# Mutating a minibinder against a CENP-V/GFA domain-containing protein

The target is a CENP-V/GFA domain-containing protein: MSNGKSHSGKCFCGAVEIAVSGEPAAMGYCHCDSCREWSAGPVNAFSLWPPQAVHVTKGADHVSSYQRSATSVRKWCEICGGHLLTEHPLWGVTDVYAAIIPTLDFQPALHVNYENTVLHLRDGLPKQKDMPAEMGGSGTLLPD

The starting design is a 64-residue minibinder: NPLETFYLLAEGALEAYKKYGGKYEGPMMYFLRVFGRRYLSKKEYKKEKKKFLKAIKEAKKELQ

Predicted complex (target, then binder):
Amino acid sequence: MSNGKSHSGKCFCGAVEIAVSGEPAAMGYCHCDSCREWSAGPVNAFSLWPPQAVHVTKGADHVSSYQRSATSVRKWCEICGGHLLTEHPLWGVTDVYAAIIPTLDFQPALHVNYENTVLHLRDGLPKQKDMPAEMGGSGTLLPD
Amino acid sequence: NPLETFYLLAEGALEAYKKYGGKYEGPMMYFLRVFGRRYLSKKEYKKEKKKFLKAIKEAKKELQ
């Protein structure tokens, strides 16, 4: 671990382990249909990291991937189906599911794609209708 | 070390810029801004942001 804090995560069966180092670039909730379809949960709690801070430390040969779009490469354990991370090479970050990093101090800053939500969360955080304007969205906030 | 994380984000952004051009510059700048404002001092962020923007400008010249 070259630079301070390190955290680990694993798939459901433990065959695949990952490590993240340093601080996440961003943390939040995504309410889009793709996240819900892929994860079978009502919302994705994301932590975004520099790609160079994310390493598969065990079971790399059991990691499968699927790329639905140019912006997202989803990865999971082929043995148990446990979801691990989504690479966003066009954005220069990797999304590791916050739920698989138990030692991460999860401090979400916002909700994105909130217009698609099936789970309203009145937590005082900004609710982006879609994405921040810098991310190509409208920049419109919806009511808490 | 927050400064090292910022450098890794900036390095990844420059690589993506060189590979894909400026198409996704907005998202790259967004993550640097969000991280920088949260974890770096105001003075440190301003300094490092200037360095990164200069590097992007140089990369743009190489793509011409």
């Amino acid at each position: 671990m070259s630079n301070g804090k390190s955290h680990s995560g694993k798939c459901f069966c433990g065959a695949v382990e990952i490590a993240v180092s340093g601080e996440p670039a961003a943390m939040g909730y995504c309410h889009c249909d793709s996240c819900r379809e892929w994860s079978a949960g009502p919302v994705n709690a994301f932590s975004l990291w520099p790609p160079q801070a994310v390493h598969v430390t065990k079971g790399a040969d059991h990691v499968s991937s699927y790329q639905r779009s140019a912006t997202s490469v989803r990865k999971w354990c082929e043995i148990c189906g446990g979801h691990l991370l989504t690479e966003h090479p066009l954005w220069g970050v990797t999304d590791v599911y916050a739920a698989i990093i138990p030692t991460l101090d999860f401090q979400p800053a916002l909700h994105v794609n909130y217009e698609n939500t099936v789970l309203h969360l009145r937590d005082g955080l900004p609710k982006q209708k879609d994405m921040p304007a810098e991310m190509g969205g409208s920049g419109t906030l919806l009511p808490d | 070390n927050p400064l090292e994380t910022f450098y890794l984000l900036a390095e990844g952004a420059l690589e993506a810029y060189k590979k894909y051009g400026g198409k996704y510059e907005g998202p790259m700048m967004y993550f640097l801004r969000v991280f920088g404002r949260r974890y770096l001092s105001k003075k440190e962020y301003k300094k490092e942001k200037k360095k990164f923007l200069k590097a992007i400008k140089e990369a743009k010249k190489e793509l011409q």

All structures here are computer models, and every effect on binding is predicted from them rather than measured.

1. The first round makes Y24→K in helix 2 of the binder, a mutation predicted to impair binding. The tyrosine rests against target L90, whereas the lysine variant cannot be placed on the target with confidence. A broad ring may cover that leucine better than a flexible, charged chain does in this setting. The starting sequence remains the working design.

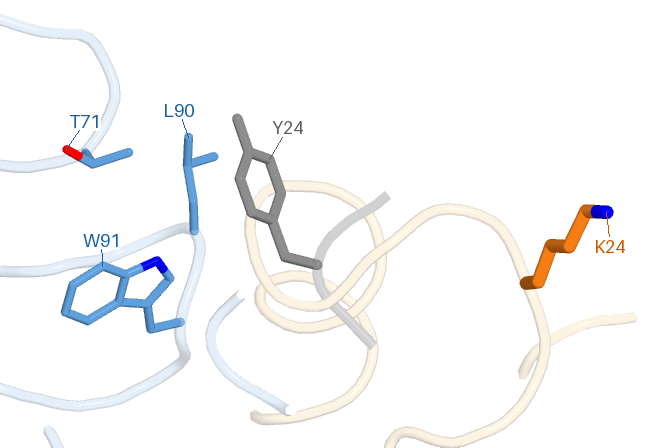
Y24→K is laid onto the earlier design's pose near target T71, L90 and W91, with the old side chain in gray, the new one in orange and target residues in blue. The close-ups each come from a single predicted structure, whose polar contacts are dashed; a bond that most other predictions lack is treated as absent in the text.

2. The combination L8→N/L9→R/R38→L is predicted to be deleterious. In helix 1 of the working design, L8 lies against target P50 and Q52, and L9 against target A25 and P50. In helix 2, R38 donates a hydrogen bond to the backbone of target Q107. The variant has no reliable binding mode. Making the leucines polar plausibly spoils a hydrophobic patch, and leucine cannot form the arginine's hydrogen bond, but these effects cannot be separated. The mutations are dropped.

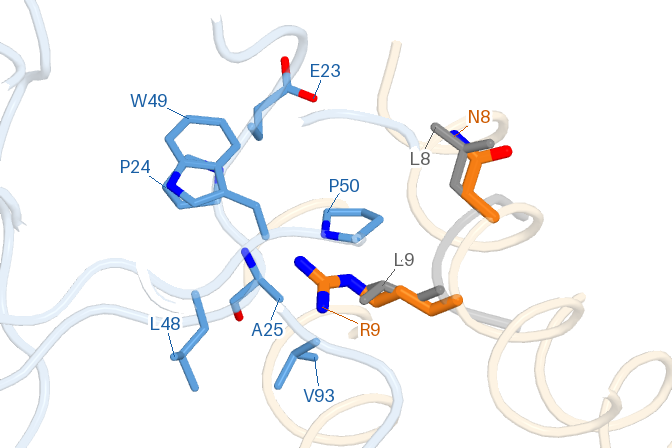
L9→R and L8→N are superimposed on the earlier design's pose, with target residues including A25, L48, W49 and P50.

3. Together, A16→V/P27→A/F31→L are predicted to be neutral. In binder helix 1, A16 only grazes target P89 and L90, while the larger valine settles against L90. In helix 2, replacing P27 with alanine gives up target W91, keeps M135 and adds a hydrogen bond between its backbone and that of target E134. Binder F31 touches target L48, W91, V93 and M135, of which leucine retains only V93, although binder M28 now meets W91. The gains and losses may roughly cancel, and the working design stays as it is.

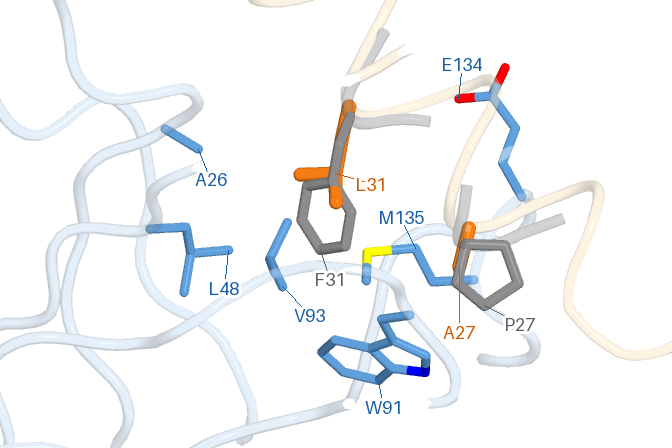
F31→L and P27→A are shown with target A26, L48, W91, V93, E134 and M135.

4. M29→L, in binder helix 2, is predicted to leave binding essentially unchanged. The methionine only brushes target E134, and the leucine makes no consistent contact with the target. Exchanging similar hydrophobic residues at the margin of the interface probably alters little. The mutation is not kept.

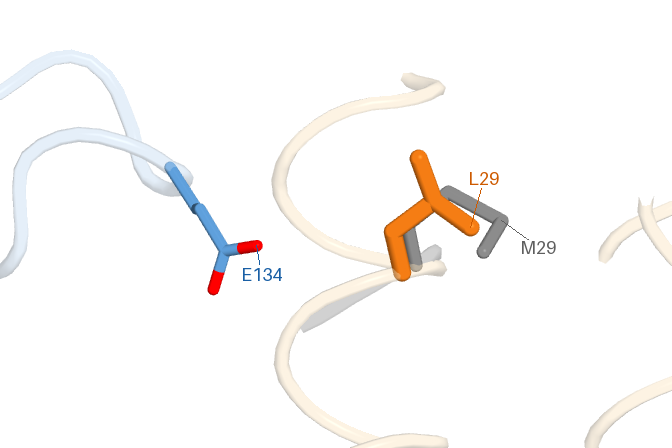
M29→L is shown beside target E134.

5. This round tests F31→T, which is predicted to destabilize the complex. The binder's phenylalanine reaches from helix 2 into a hydrophobic cluster formed by target L48, W91, V93 and M135. With threonine, no dependable arrangement of the two proteins emerges. Since leucine was tolerated as part of round 3, the likely problem is that threonine is too short and polar to fill this space. F31 stays.

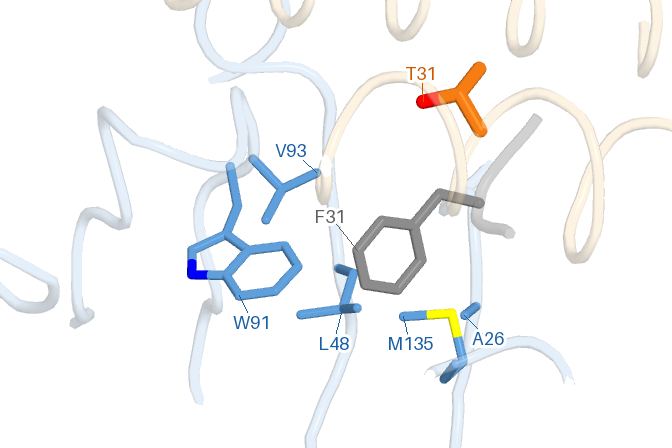
Target A26, L48, W91, V93 and M135 surround the site of F31→T.

6. L9→V, in binder helix 1, is predicted to impair binding. Leucine spans target A25 and P50, and the valine variant's position on the target is uncertain. Valine is still hydrophobic, but it is shorter and branches next to the backbone, which suits helices less well. Reach or helix stability may therefore matter here alongside hydrophobicity. The working design keeps L9.

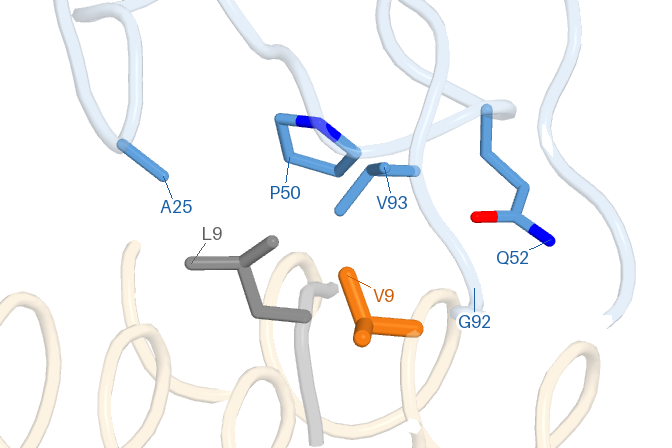
L9→V appears with target A25, P50, Q52, G92 and V93.

7. G12→S, also in binder helix 1, is predicted to improve binding. Glycine has only glancing contact with target Q52 and G92. Serine fits against target P51 and G92 and forms a hydrogen bond to the G92 backbone, while the backbone of binder L8 gains a hydrogen bond to target Q52. The small hydroxyl-bearing side chain seems to fill a gap and give a backbone polar group a partner. Replacing a flexible glycine may also steady the helix. This variant becomes the working design.

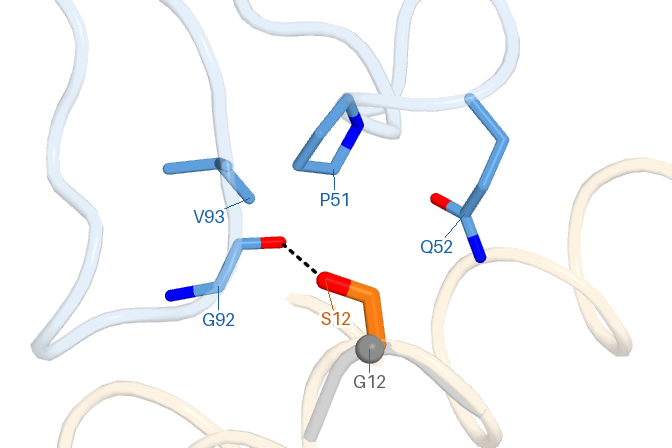
G12→S is shown with target P51, Q52, G92 and V93.

8. Applied to the design carrying S12, Y24→K/P27→A/E58→K is predicted to be beneficial. In binder helix 2, Y24 by now touches both L90 and W91 of the target, and lysine does the same, presumably through the hydrocarbon part of its chain. Alanine at position 27 preserves proline's contacts with target W91 and M135. Position 58, in binder helix 3, has no lasting target contact before or after, and binder P2 loses its contact with target E23.

   These contacts do not explain the gain. Alanine might regularize the helix, or the added positive charge might help, but no mutation can be credited individually. Y24→K alone was unfavorable in round 1, so its effect may depend on the surrounding sequence or be outweighed here. All three mutations enter the working design.

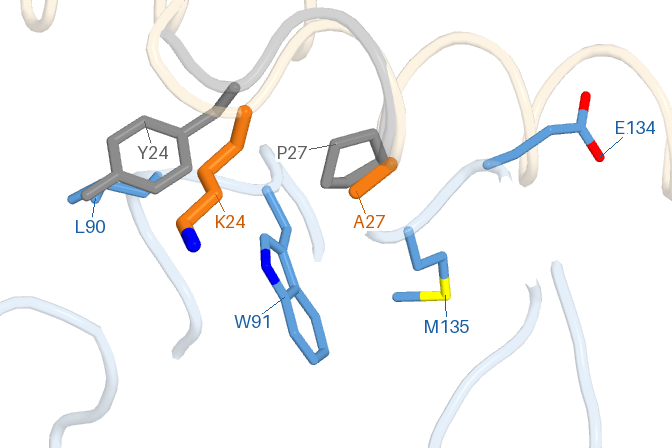
P27→A and Y24→K are drawn with target L90, W91, E134 and M135.

9. With Y30→H in binder helix 2, the complex is predicted to be destabilized. Tyrosine lies across target P132, E134 and M135. Histidine keeps those neighbors and even adds a hydrogen bond to E134, so the contacts offer no clear cause. Perhaps the smaller, more polar ring covers this surface less well, and an exposed hydrogen bond gains little in competition with water. Y30 is retained.

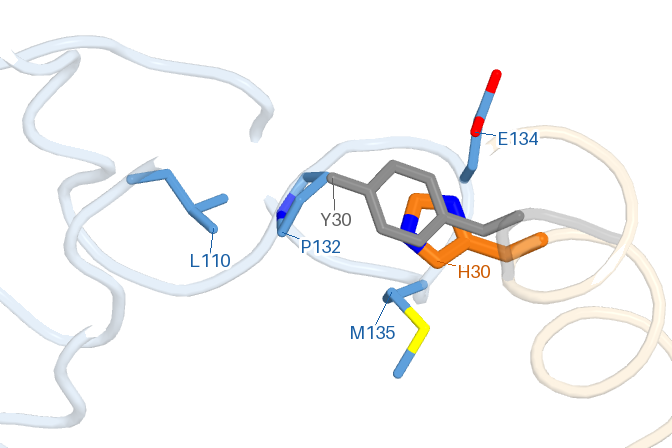
Y30→H is shown among target L110, P132, E134 and M135.

10. S41→T, in a binder loop, is predicted to be neutral. Neither serine nor threonine engages the target in a sustained way, so the added methyl group probably has nothing to act on. The working design is unchanged.

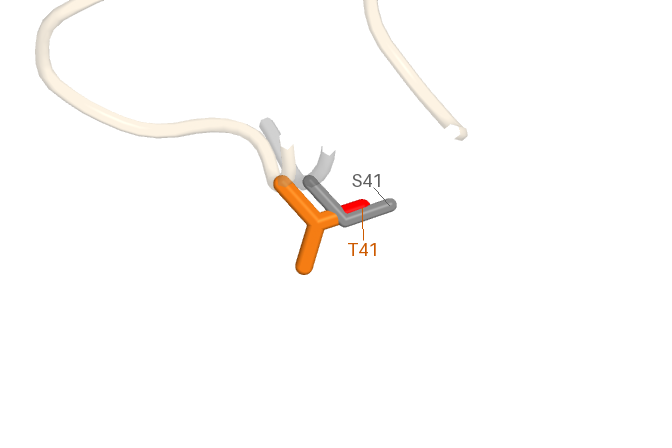
S41→T is shown with no target residue close enough to draw.

11. Y39→E, in binder helix 2, is predicted to be strongly deleterious. In the working design the tyrosine only skims target E23 and P24, yet the glutamate variant yields no trustworthy bound structure. Such light contact hardly accounts for so large a loss. Repulsion between the new carboxylate and target E23 is one possibility, and a role for the ring in supporting the binder's own fold is another. The mutation is discarded.

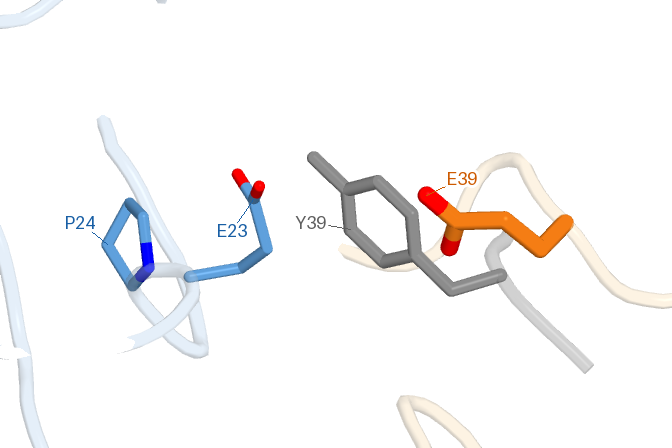
Y39→E appears next to target E23 and P24.

12. This round combines T5→W/M28→H/R38→H and is predicted to impair binding severely. Beforehand, T5 in binder helix 1 sits against target P50. In helix 2, M28 makes marginal contact with target L90 and W91, as R38 now does with target Q107. The variant cannot be positioned reliably, so its contacts are unknown. Tryptophan may be too bulky for the space beside P50, but this round cannot single out a cause. None of the mutations is carried forward from it.

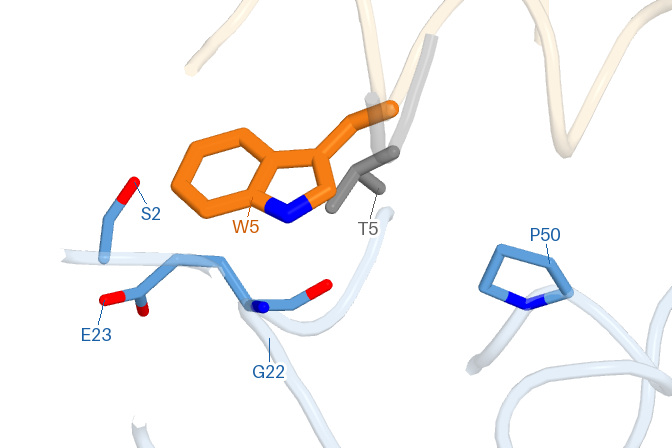
T5→W is shown with target S2, G22, E23 and P50.

13. Tested on its own, F31→L is predicted to have little effect on binding. The binder's leucine maintains contact with target L48 and V93 but gives up phenylalanine's contacts with target W91 and M135. Taken with the threonine result in round 5, this suggests that the position needs a sizable hydrophobic side chain, though not necessarily an aromatic one. With no clear gain, the working design keeps phenylalanine.

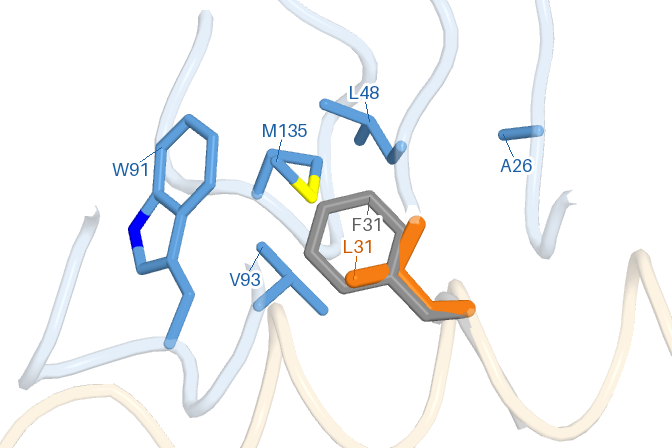
F31→L is drawn with target A26, L48, W91, V93 and M135.

14. A16→Y, in binder helix 1, is predicted to destabilize the complex greatly. Alanine lies just within reach of target P89, L90 and G92, and the tyrosine variant finds no convincing fit. Valine was accommodated within the combination in round 3, so there may be room for modest growth, whereas a large ring probably collides with this stretch of the target. A16 remains.

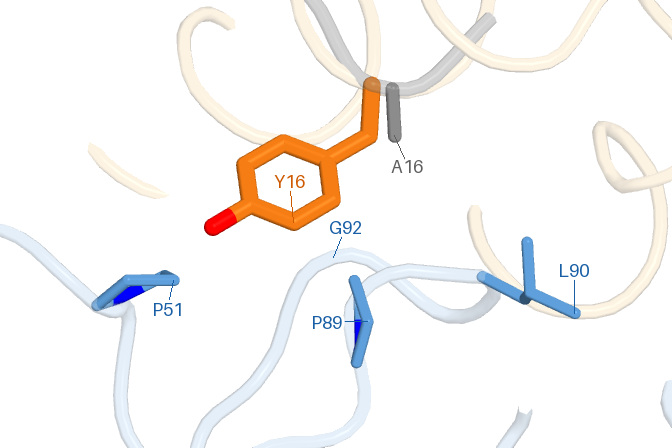
A16→Y is shown near target P51, P89, L90 and G92.

15. M28→H, made alone in binder helix 2, is predicted to improve binding greatly. Where methionine scarcely reaches target L90 and W91, histidine forms a hydrogen bond to the L90 backbone and lies against W91. Its compact ring appears well suited to this loop, offering a polar nitrogen to the backbone and a flat surface to the tryptophan. The result also suggests that the loss in round 12 came from T5→W, R38→H or the combination, which masked a useful mutation. H28 joins the working design.

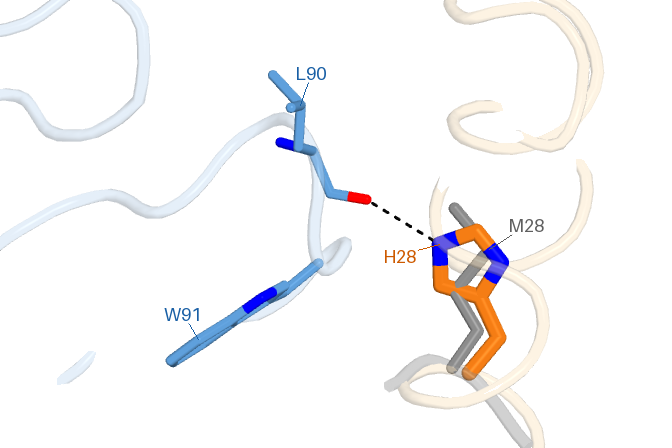
M28→H is shown with target L90 and W91.

16. Y39→K, in binder helix 2, is predicted to impair binding sharply. The tyrosine now rests against target E23, and with lysine the binder's placement becomes unreliable. Lysine could in principle pair with that glutamate, so charge repulsion cannot explain both this result and round 11. Loss of the aromatic ring, at the interface or within the binder, is the more consistent inference. Y39 is kept.

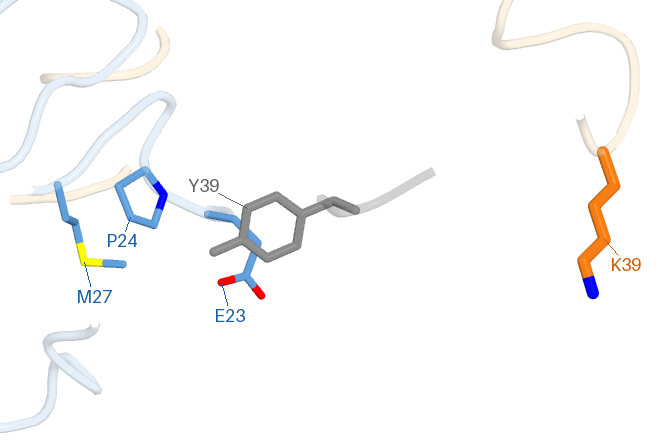
Y39→K is overlaid on the earlier design's pose beside target E23, P24 and M27.

The best design overall carries G12→S/Y24→K/P27→A/M28→H/E58→K. It is predicted to bind far better than the starting design, and its interface is modelled with confidence. Its sequence is: NPLETFYLLAESALEAYKKYGGKKEGAHMYFLRVFGRRYLSKKEYKKEKKKFLKAIKKAKKELQ

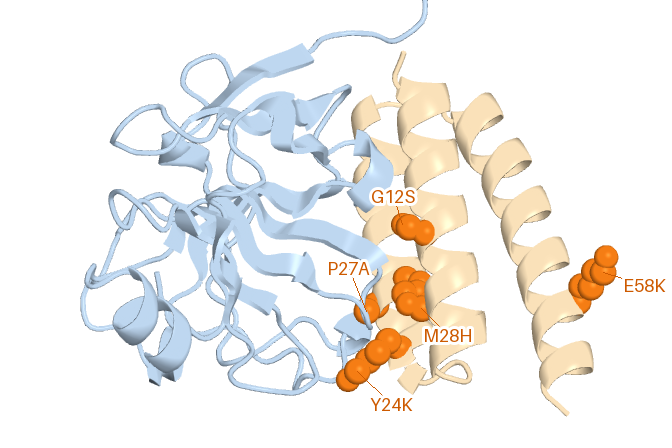
The whole final complex is shown with the target in pale blue, the binder in pale orange and the side chains that differ from the start as orange spheres.

Against this target, the predictions favor hydrophobic packing from two binder helices, supplemented by hydrogen bonds to the target backbone at L90 and G92. On helix 1, binder T5, L8 and L9 gather around target P50, with leucine preferred to valine at position 9. Serine at binder position 12 supplies the bond to G92, and position 16 is best kept small.

On helix 2, the clearest predicted gain comes from binder H28, which bonds to the backbone of target L90 while contacting W91. Binder K24 and A27 also adjoin W91, although their benefit is seen only together with K58 in a design containing S12. Binder position 31 calls for phenylalanine or leucine against target L48 and V93. Tyrosine is favored at binder position 30, over target P132, E134 and M135, and at position 39, beside target E23. Binder F35 covers target E23, P24 and A25, and binder R33 forms a salt bridge with target E134, though neither is tested by mutation. In the binder, the predictions argue against a large ring at 16, histidine at 30, a small polar residue at 31 and a charge of either sign at 39.